# Side-chain replacements in a nanobody directed at an *Enterococcus cecorum* protein

The surface covered by the nanobody lay across the helices and strands of its target, the DUF3284 domain-containing protein of *Enterococcus cecorum*. It comprised a largely hydrophobic region, met by the binder's CDR3 loop, and a charged helical face, met by CDR1 and CDR2. All structures and binding effects described here were computed, and none was measured.

Target sequence: MKVTRTIPVTSDEFYDCIENEVMQHAQSKKIHSGLTYNILNKKSGINTTIHIIEYTRHQCYSFTFSSLSENITISYHTEETEDGLKIKMEQIIDGYETKKMNKIFKWFSDGVYLGRMTDTIFEMQKKIEKQRKVV

Starting nanobody sequence: QVQLQESGGGSVQAGGSLRLSCVASGSTDSINFRDWYRQAPGKQRELVAGISSRGRANYGDFVKGRFTISRDNAKNTVYLQMDSLKPEDTAVYYCAAFNFAIAIGFTAYWGHGTQVTVSS

The two are predicted to dock like this:
């Protein structure tokens, strides 16, 4: 499932957000392909495992996240344009292992899910815009 | 950490109405979506309604205009107005909240559920 949007942010701003989020959890000074780490929910004791498939600053970020019974791959491919940063967001659900869990996302219908991906991109834009004003 | 608490469930006759409430507390600033799900005995949990942080509402096909989702941001509360209730709507209703972060994906939070019973 794919969504493409252009938002009025720079590539540096977008990739800085990614790096800040990863470094906040990964106890690593550098994001790179193959980096794997866990985020522990202290109340439930449940781990979410993050595996970074590909990271090329200003070009792409692809990762898999998994908890309990879901294993989802999200990919961003970006290109800076005169109108802003063009972001192609793709979600891939692991087809053999996630059939039962796909019922929840499939029940959202493709249209509902595409709308949620679009809303997520606009929330990224708002977050970056707030950071500009604080500086 | 987000905590969710449902209220407003109960018993009602067919054709009646109920209004469910879901209050969120904790670190709610990053919540992107607020949803209602339901689960009847022996059935899988299914989406009833959802609302985005921008206010865009979505409904399961079985709703057919009978339910309305809404939010009150000042109270961190999401409502489900259920009208023209049918016995088939009998289920435990759960609220859910989803946080999305660019680099780490989705985190889901679930309420404990509230029982809705619709009698013939």
């Amino acid at each position: 499932m794919k969504v493409t949007r252009t938002i009025p942010v720079t590539s540096d701003e977008f990739y800085d957000c990614i790096e800040n989020e990863v470094m906040q959890h990964a106890q690593s000074k550098k994001i790179h392909s193959g980096l794997t780490y866990n985020i522990l929910n202290k109340k439930s004791g449940i781990n979410t495992t993050i595996h970074i498939i590909e990271y090329t600053r200003h070009q792409c970020y692809s990762f898999t996240f998994s908890s309990l019974s879901e294993n989802i791959t999200i990919s961003y491919h970006t290109e800076e344009t005169e109108d802003g940063l063009k972001i192609k967001m793709e979600q891939i659900i692991d087809g053999y292992e996630t059939k039962k869990m796909n019922k929840i996302f499939k029940w959202f219908s493709d249209g509902v899910y595409l709308g949620r991906m679009t809303d997520t991109i606009f929330e990224m834009q708002k977050k970056i815009e707030k950071q500009r004003k604080v500086v | 950490q987000v905590q969710l608490q449902e209220s407003g469930g109960g018993s009602v006759q067919a054709g009646g109405s109920l209004r469910l409430s879901c209050v969120a507390s904790g670190s709610t600033d990053s919540i992107n979506f607020r949803d209602w799900y339901r689960q009847a005995p022996g059935k899988q949990r299914e989406l009833v309604a959802g609302i985005s942080s921008r206010g865009r509402a979505n409904y399961g096909d079985f709703v057919k205009g009978r339910f309305t989702i809404s939010r009150d941001n000042a109270k961190n509360t999401v409502y489900l107005q259920m009208d023209s209730l049918k016995p088939e709507d009998t289920a435990v209703y759960y609220c859910a909240a989803f946080n999305f972060a660019i680099a780490i994906g989705f985190t889901a939070y679930w309420g404990h559920g509230t029982q809705v019973t619709v009698s013939s």

Residues were numbered sequentially along each chain, without antibody-specific numbering. Each trial made replacements in the parent, the best binder design up to that point.

## 1. F100→T and G105→Y

Predicted binding after F100→T and G105→Y was far worse than that of the parent. Binder F100 had rested on target T120 and M124, while G105 had grazed target F63, F65 and I74. The variant could not be placed reliably on the target. Lost aromatic packing and crowding by the tyrosine were both possible causes.

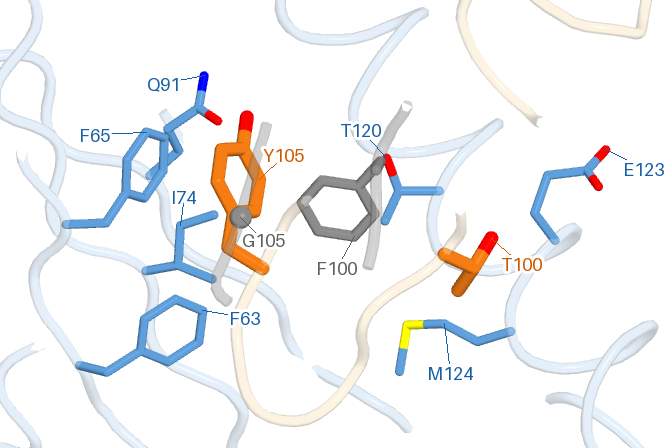
F100→T and G105→Y, with old side chains in gray, new ones in orange and target residues, including F63, F65, T120 and M124, in blue. Dashes in these pictures mark polar contacts in a single prediction; the text counts only contacts that most of the models share.

## 2. G50→H, S53→G and I102→T

With G50→H, S53→G and I102→T in place, the nanobody was expected to bind far more weakly. Binder I102 had sat among target F14, I18, Y76 and M124, S53 had hydrogen-bonded to target E123, and G50 had lain near target R116. No dependable complex emerged. A polar threonine probably suited the hydrophobic cluster poorly, although its effect was not isolated.

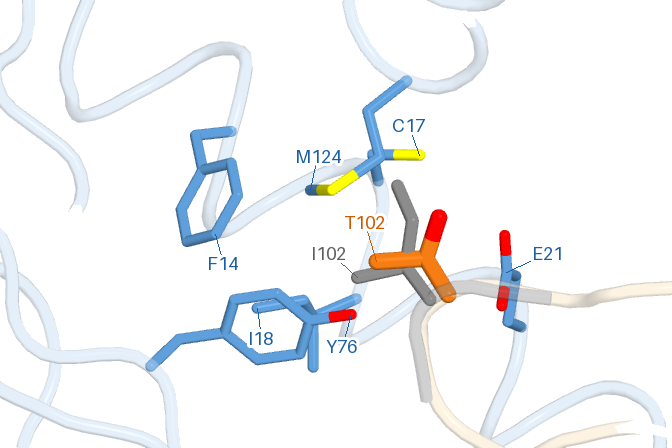
I102→T among target F14, I18, Y76 and M124.

## 3. D35→P and I102→V

As a result of D35→P and I102→V, predicted affinity fell. The binding geometry became uncertain, but proline could not have kept the salt bridge from binder D35 to target R116. Valine, one carbon smaller than isoleucine, may also have filled the hydrophobic cluster less fully.

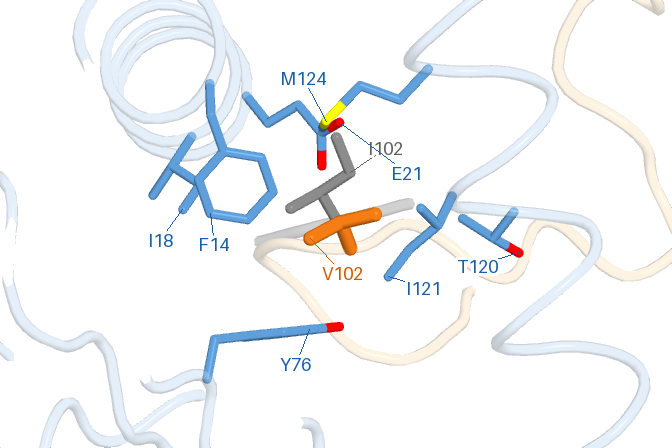
I102→V beside target F14, I18, I121 and M124.

## 4. A101→R, I104→Y and G105→P

In the variant carrying A101→R, I104→Y and G105→P, the modelled interaction was strongly favoured, and this design became the parent. Binder R101 formed a salt bridge with target E21, which alanine had scarcely reached, though it also approached the like-charged target K127. Where I104 had leaned on target I39, Y104 also met E21 and I50 and hydrogen-bonded to H25. Binder P105 laid its ring against target I50, F63 and F65.

The nanobody shifted as well, bringing its F100 onto target W107 and Y113 and taking its F106 off target F65. Fuller packing and charge pairing plausibly helped, but no single replacement could be credited.

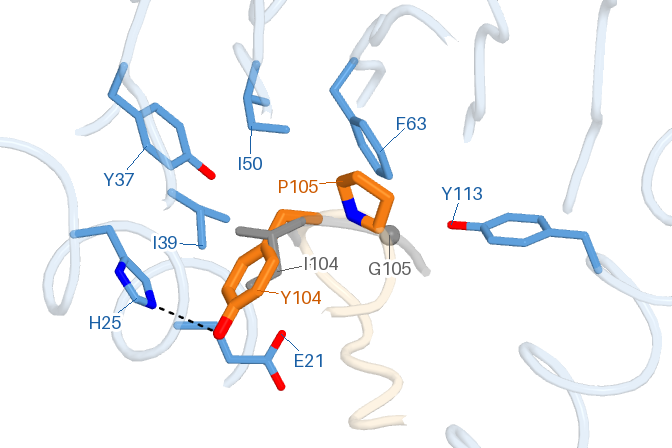
I104→Y and G105→P with target E21, H25, I39, I50 and F63.

## 5. D35→R and R56→K

The computed outcome of D35→R and R56→K was a large loss of binding. In the parent, binder D35 had paired with target R116, and binder R56 with target D119. The variant had no trustworthy orientation. Arginine at 35 probably repelled R116, while lysine at 56 kept the charge but offered a different hydrogen-bonding geometry.

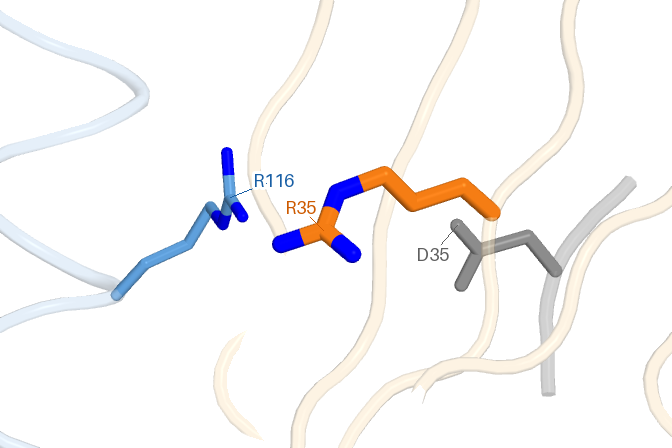
D35→R opposite target R116.

## 6. F98→S and Y104→G

For F98→S and Y104→G, predicted binding was much lower. Binder S98 lost the phenylalanine's contact with target W107, and G104 kept only glancing contacts where tyrosine had engaged target E21, H25, I39 and I50. Removing both aromatic rings presumably left nonpolar target surface uncovered.

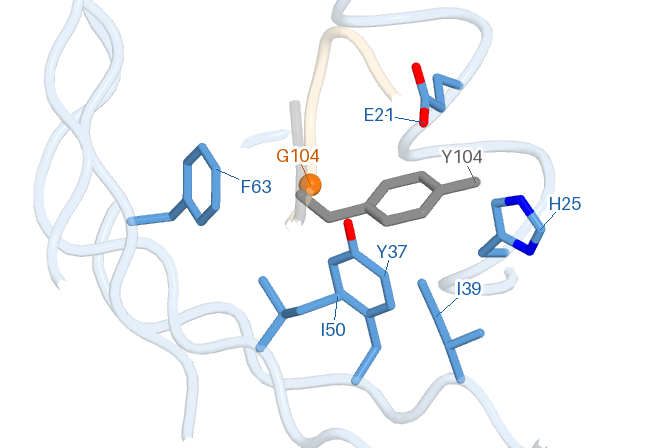
Y104→G beside target E21, H25, I39 and I50.

## 7. N32→I and N58→D

Modelled binding after N32→I and N58→D was better than that of the parent, and both replacements were carried forward. Binder I32 exchanged a hydrogen bond to target E123 for packing against T120 and E123. Binder D58 touched target V112 and made a salt bridge with R116, which asparagine had only brushed. Either change may have outweighed the loss of binder F100's contacts with target W107, Y113 and R116.

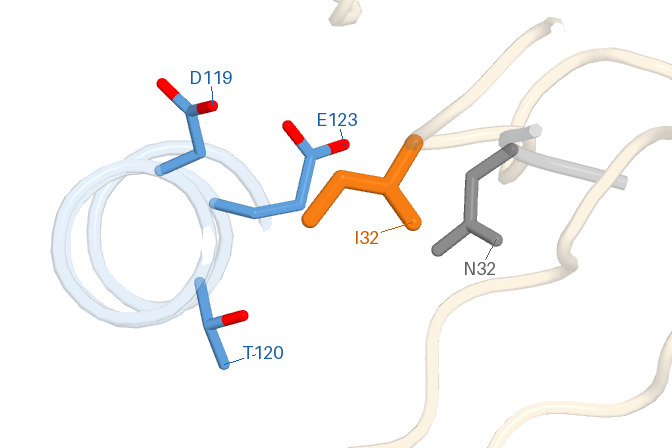
N32→I against target D119, T120 and E123.

## 8. I32→P and F100→V

With I32→P and F100→V in place, the nanobody was predicted to bind much less well. Both new residues still met target E123, but binder position 32 lost target T120, and position 100 lost target M124 and K127. The nanobody moved, and its D58 parted from target R116. The smaller side chains apparently spanned less of the helix, and proline may have distorted CDR1.

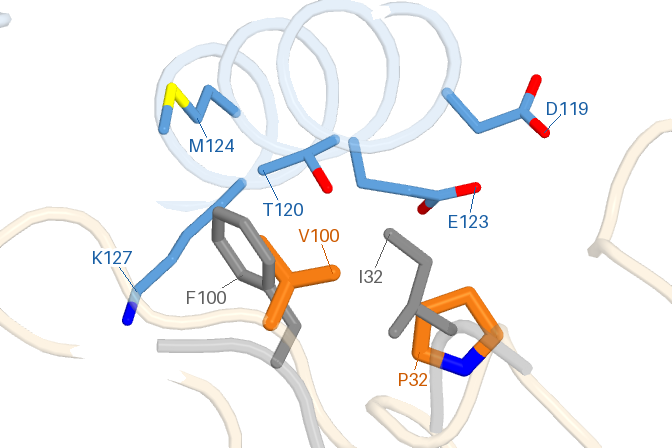
I32→P and F100→V with target T120, E123, M124 and K127.

## 9. Y104→L and P105→G

As a result of Y104→L and P105→G, computed affinity was neither gained nor lost, and the parent was retained. Binder L104 lost the hydrogen bond to target H25 but still covered E21, I39 and I50. G105 gave up most of the proline's packing, while the binder backbone gained hydrogen bonds to target Y76 and K127. These may have compensated; in this combination, neither ring seemed essential.

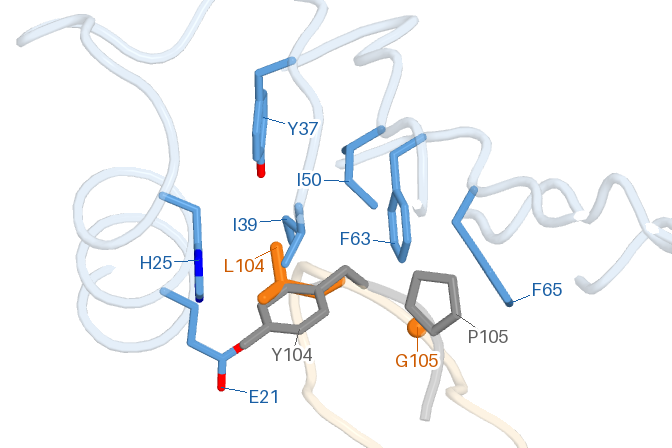
Y104→L and P105→G near target H25, I39, I50, F63 and F65.

## 10. D35→N and I102→P

In the variant with D35→N and I102→P, the predicted interaction was strongly disfavoured. No reliable arrangement was found. Asparagine removed the charge that binder D35 had offered target R116. Binder I102 had nestled among target F14, C17, I18 and M124 with its backbone hydrogen-bonded to E21, a role probably beyond proline, which is compact and lacks an amide hydrogen.

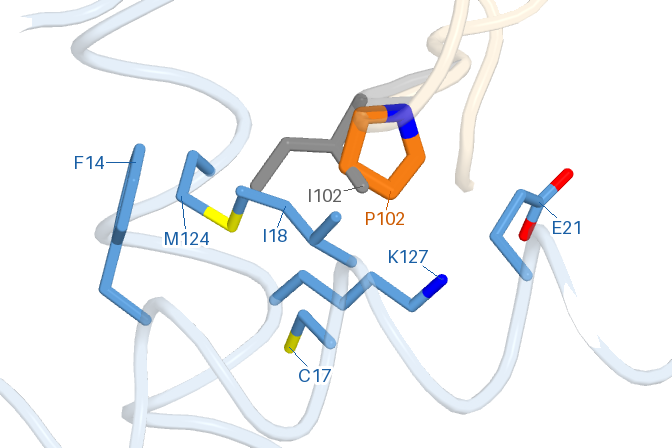
I102→P among target F14, C17, I18, E21 and M124.

## 11. R101→K and P105→I

The modelled outcome of R101→K and P105→I was a large loss of binding. Binder K101 lay against target E21 but near the positive K127. Binder I105 met target F63 and I74, abandoning the proline's contacts with I50 and F65. Nearby binder residues F100, Y104 and F106 also lost contacts, suggesting that a branched side chain, charge repulsion or both had unsettled the loop.

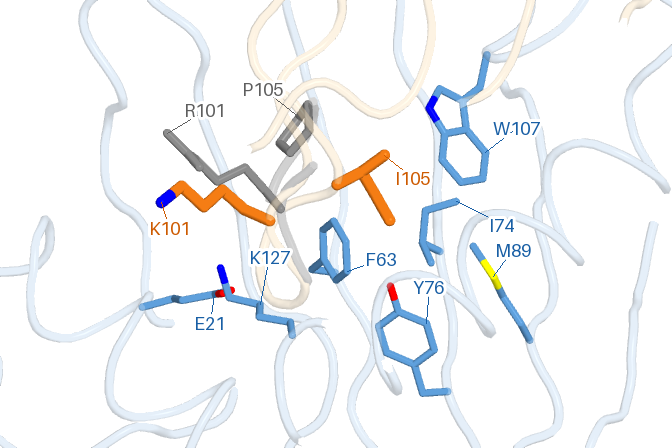
R101→K and P105→I with target E21, F63, I74 and K127.

## 12. S53→G and Y59→H

For S53→G and Y59→H, expected binding was far lower. Glycine removed the binder hydroxyl that had hydrogen-bonded to target E123, and H59 lost a marginal contact with target V112. The missing bond and a looser CDR2 were plausible causes, although the contacts did not fully explain so large a loss.

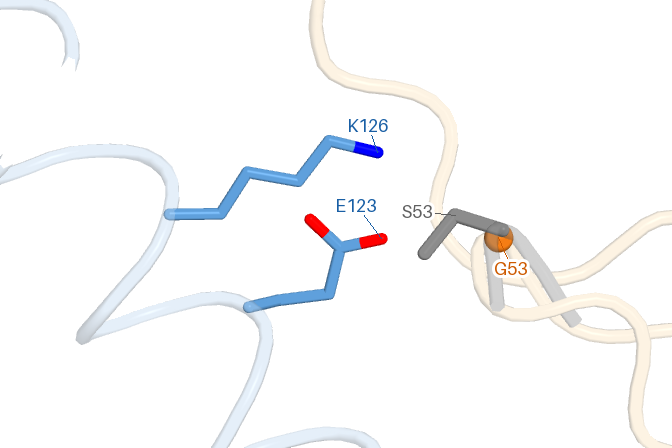
S53→G beside target E123 and K126.

## 13. D29→K and R56→K

Computed binding after D29→K and R56→K was far worse than that of the parent. Binder R56 had joined target D119 and the backbone of G115, while D29 had lain near target K130. The variant's position was unresolved. Lysine may have been unable to reproduce arginine's bonding, and the charge reversal at 29 may have repelled K130.

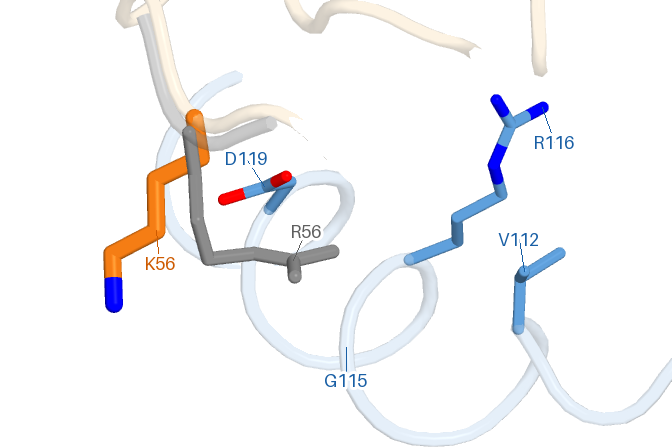
R56→K with target G115, R116 and D119.

## 14. A103→D and F106→Y

With A103→D and F106→Y in place, the nanobody was expected to bind about as well, and the parent was kept. Binder A103 had fitted against target I18, E21 and Y61. D103 instead hydrogen-bonded to target H25 and Y37, close to the negative E21, and Y106 hydrogen-bonded to target T120. These new bonds seemed to be offset by lost contacts, including those of binder Y104 with target E21 and H25.

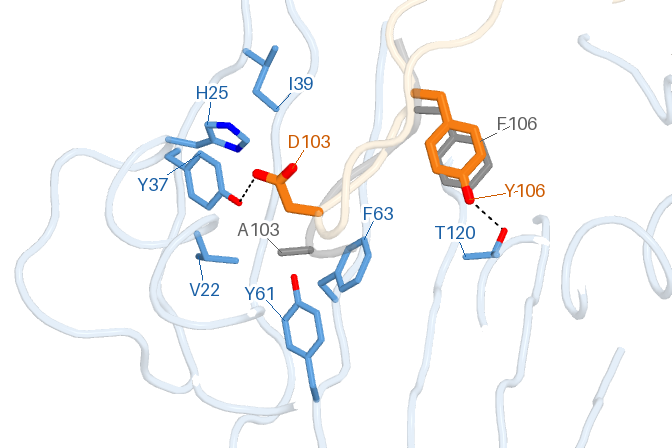
A103→D and F106→Y near target H25, Y37, Y61 and T120.

## 15. R54→K, R101→D and F106→L

As a result of R54→K, R101→D and F106→L, predicted affinity dropped sharply. Binder R54 had paired with target D119 and lain on F122, R101 had skirted target E21, and F106 had covered target T120. No convincing complex was obtained. Aspartate near E21 may have been repelled, but the other replacements could also have contributed.

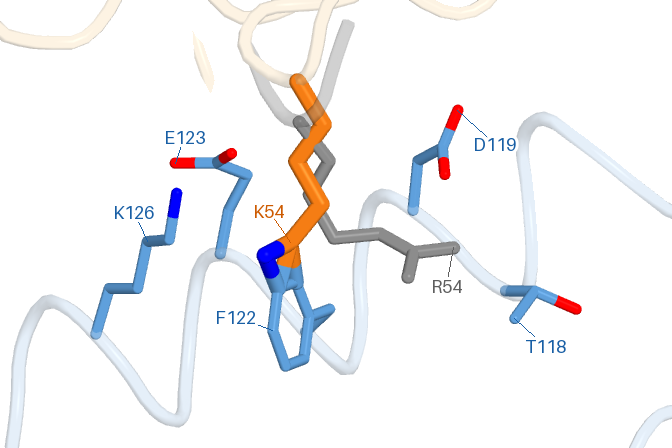
R54→K beside target D119, F122 and E123.

## 16. A57→L and Y104→I

In the variant bearing A57→L and Y104→I, the computed interaction was favoured, and this design became the parent. Binder I104 lost the hydrogen bond to target H25 but stayed against H25, I39 and I50, and its backbone bonded to E21. Position 57 made no lasting target contact before or after, although its neighbour R56 gained packing on target D119. An indirect contribution from leucine therefore remained possible.

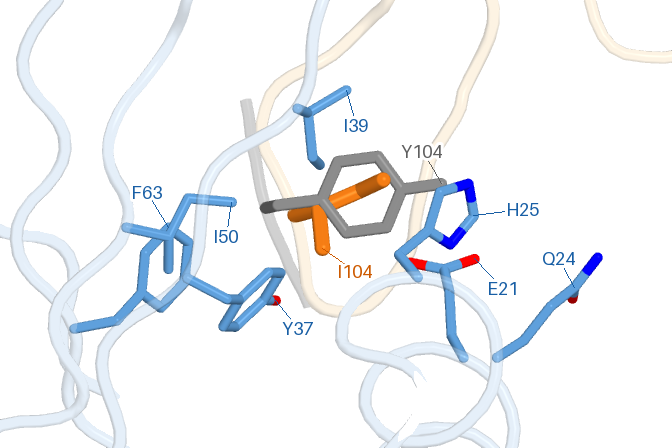
Y104→I with target E21, H25, I39 and I50.

## 17. R101→A and I104→L

The predicted outcome of R101→A and I104→L was no real change in binding, so neither was adopted. Binder A101 largely withdrew from target E21, while L104 met target E21, H25, Y37 and I39 but left I50. The arginine, which formed no salt bridge in this parent, appeared dispensable here.

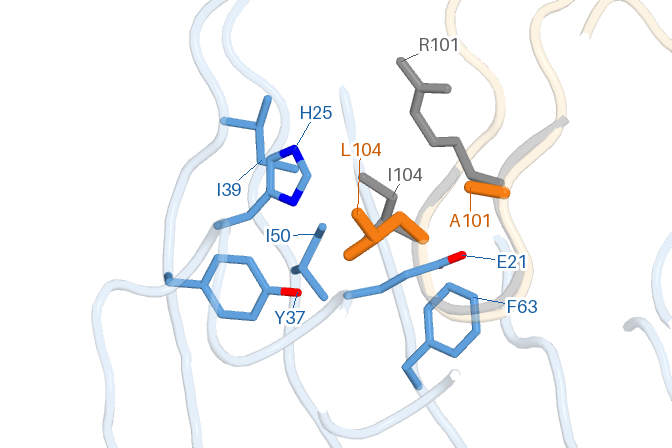
R101→A and I104→L near target E21, H25, Y37 and I39.

## 18. F100→Y and I104→L

For F100→Y and I104→L, modelled binding held steady, and the parent stood. Binder Y100 covered target E123, M124 and K127 as phenylalanine had, and L104 kept the backbone bond to target E21. Both positions seemed to tolerate side chains of similar size and character.

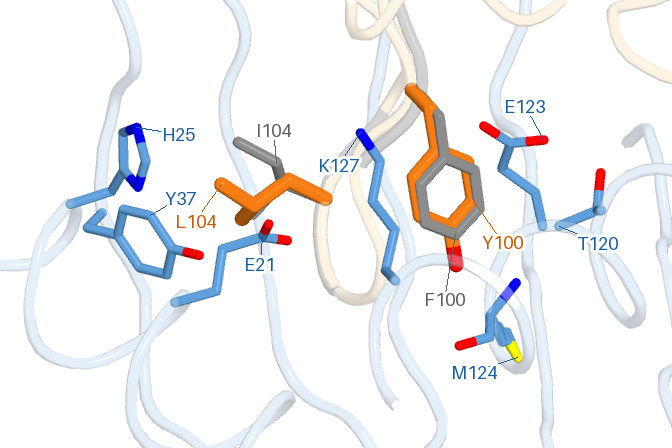
F100→Y and I104→L with target E21, H25, E123, M124 and K127.

## The resulting design and the target's preferences

The best design came from trial 16 and was predicted to bind far better than the starting nanobody. It carried N32→I, A57→L, N58→D, A101→R and G105→P, with position 104 restored to isoleucine.

Final nanobody sequence: QVQLQESGGGSVQAGGSLRLSCVASGSTDSIIFRDWYRQAPGKQRELVAGISSRGRLDYGDFVKGRFTISRDNAKNTVYLQMDSLKPEDTAVYYCAAFNFRIAIPFTAYWGHGTQVTVSS

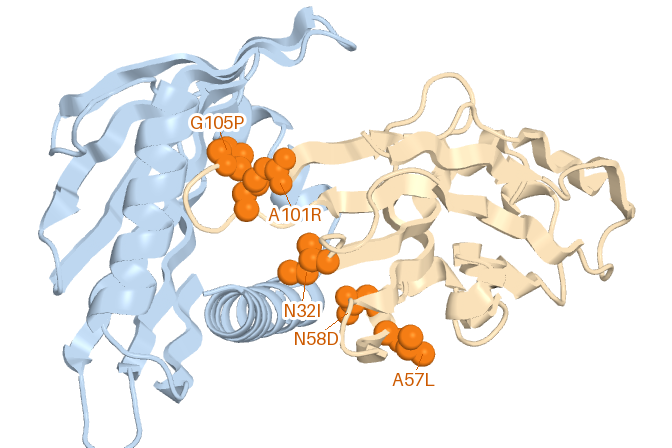
The final complex, with the target in pale blue, the binder in pale orange and side chains that differ from the start as orange spheres.

Because replacements were always combined, preferences at single positions remained inferences. Over the hydrophobic region, the predictions favoured a binder with an aromatic ring at 100 against target M124, isoleucine at 102 among target F14, C17 and I18, and a substantial hydrophobic side chain at 104 beside target H25 and I39. Proline, or in one combination glycine, suited binder position 105 next to target F63 and F65. Position 101 accepted arginine or alanine, while the CDR3 backbone supplied hydrogen bonds to target E21.

Along the charged helix, the predictions favoured complementary partners: binder aspartates at 35 and 58 for target R116, arginines at 54 and 56 for target D119, and serine at 53 and isoleucine at 32 beside target E123. They disfavoured designs that removed the charge at binder position 35, exchanged those arginines for lysine, stripped the hydroxyl from 53, shrank 100 or 102, reduced 104 to glycine, or placed a bulky side chain at 105.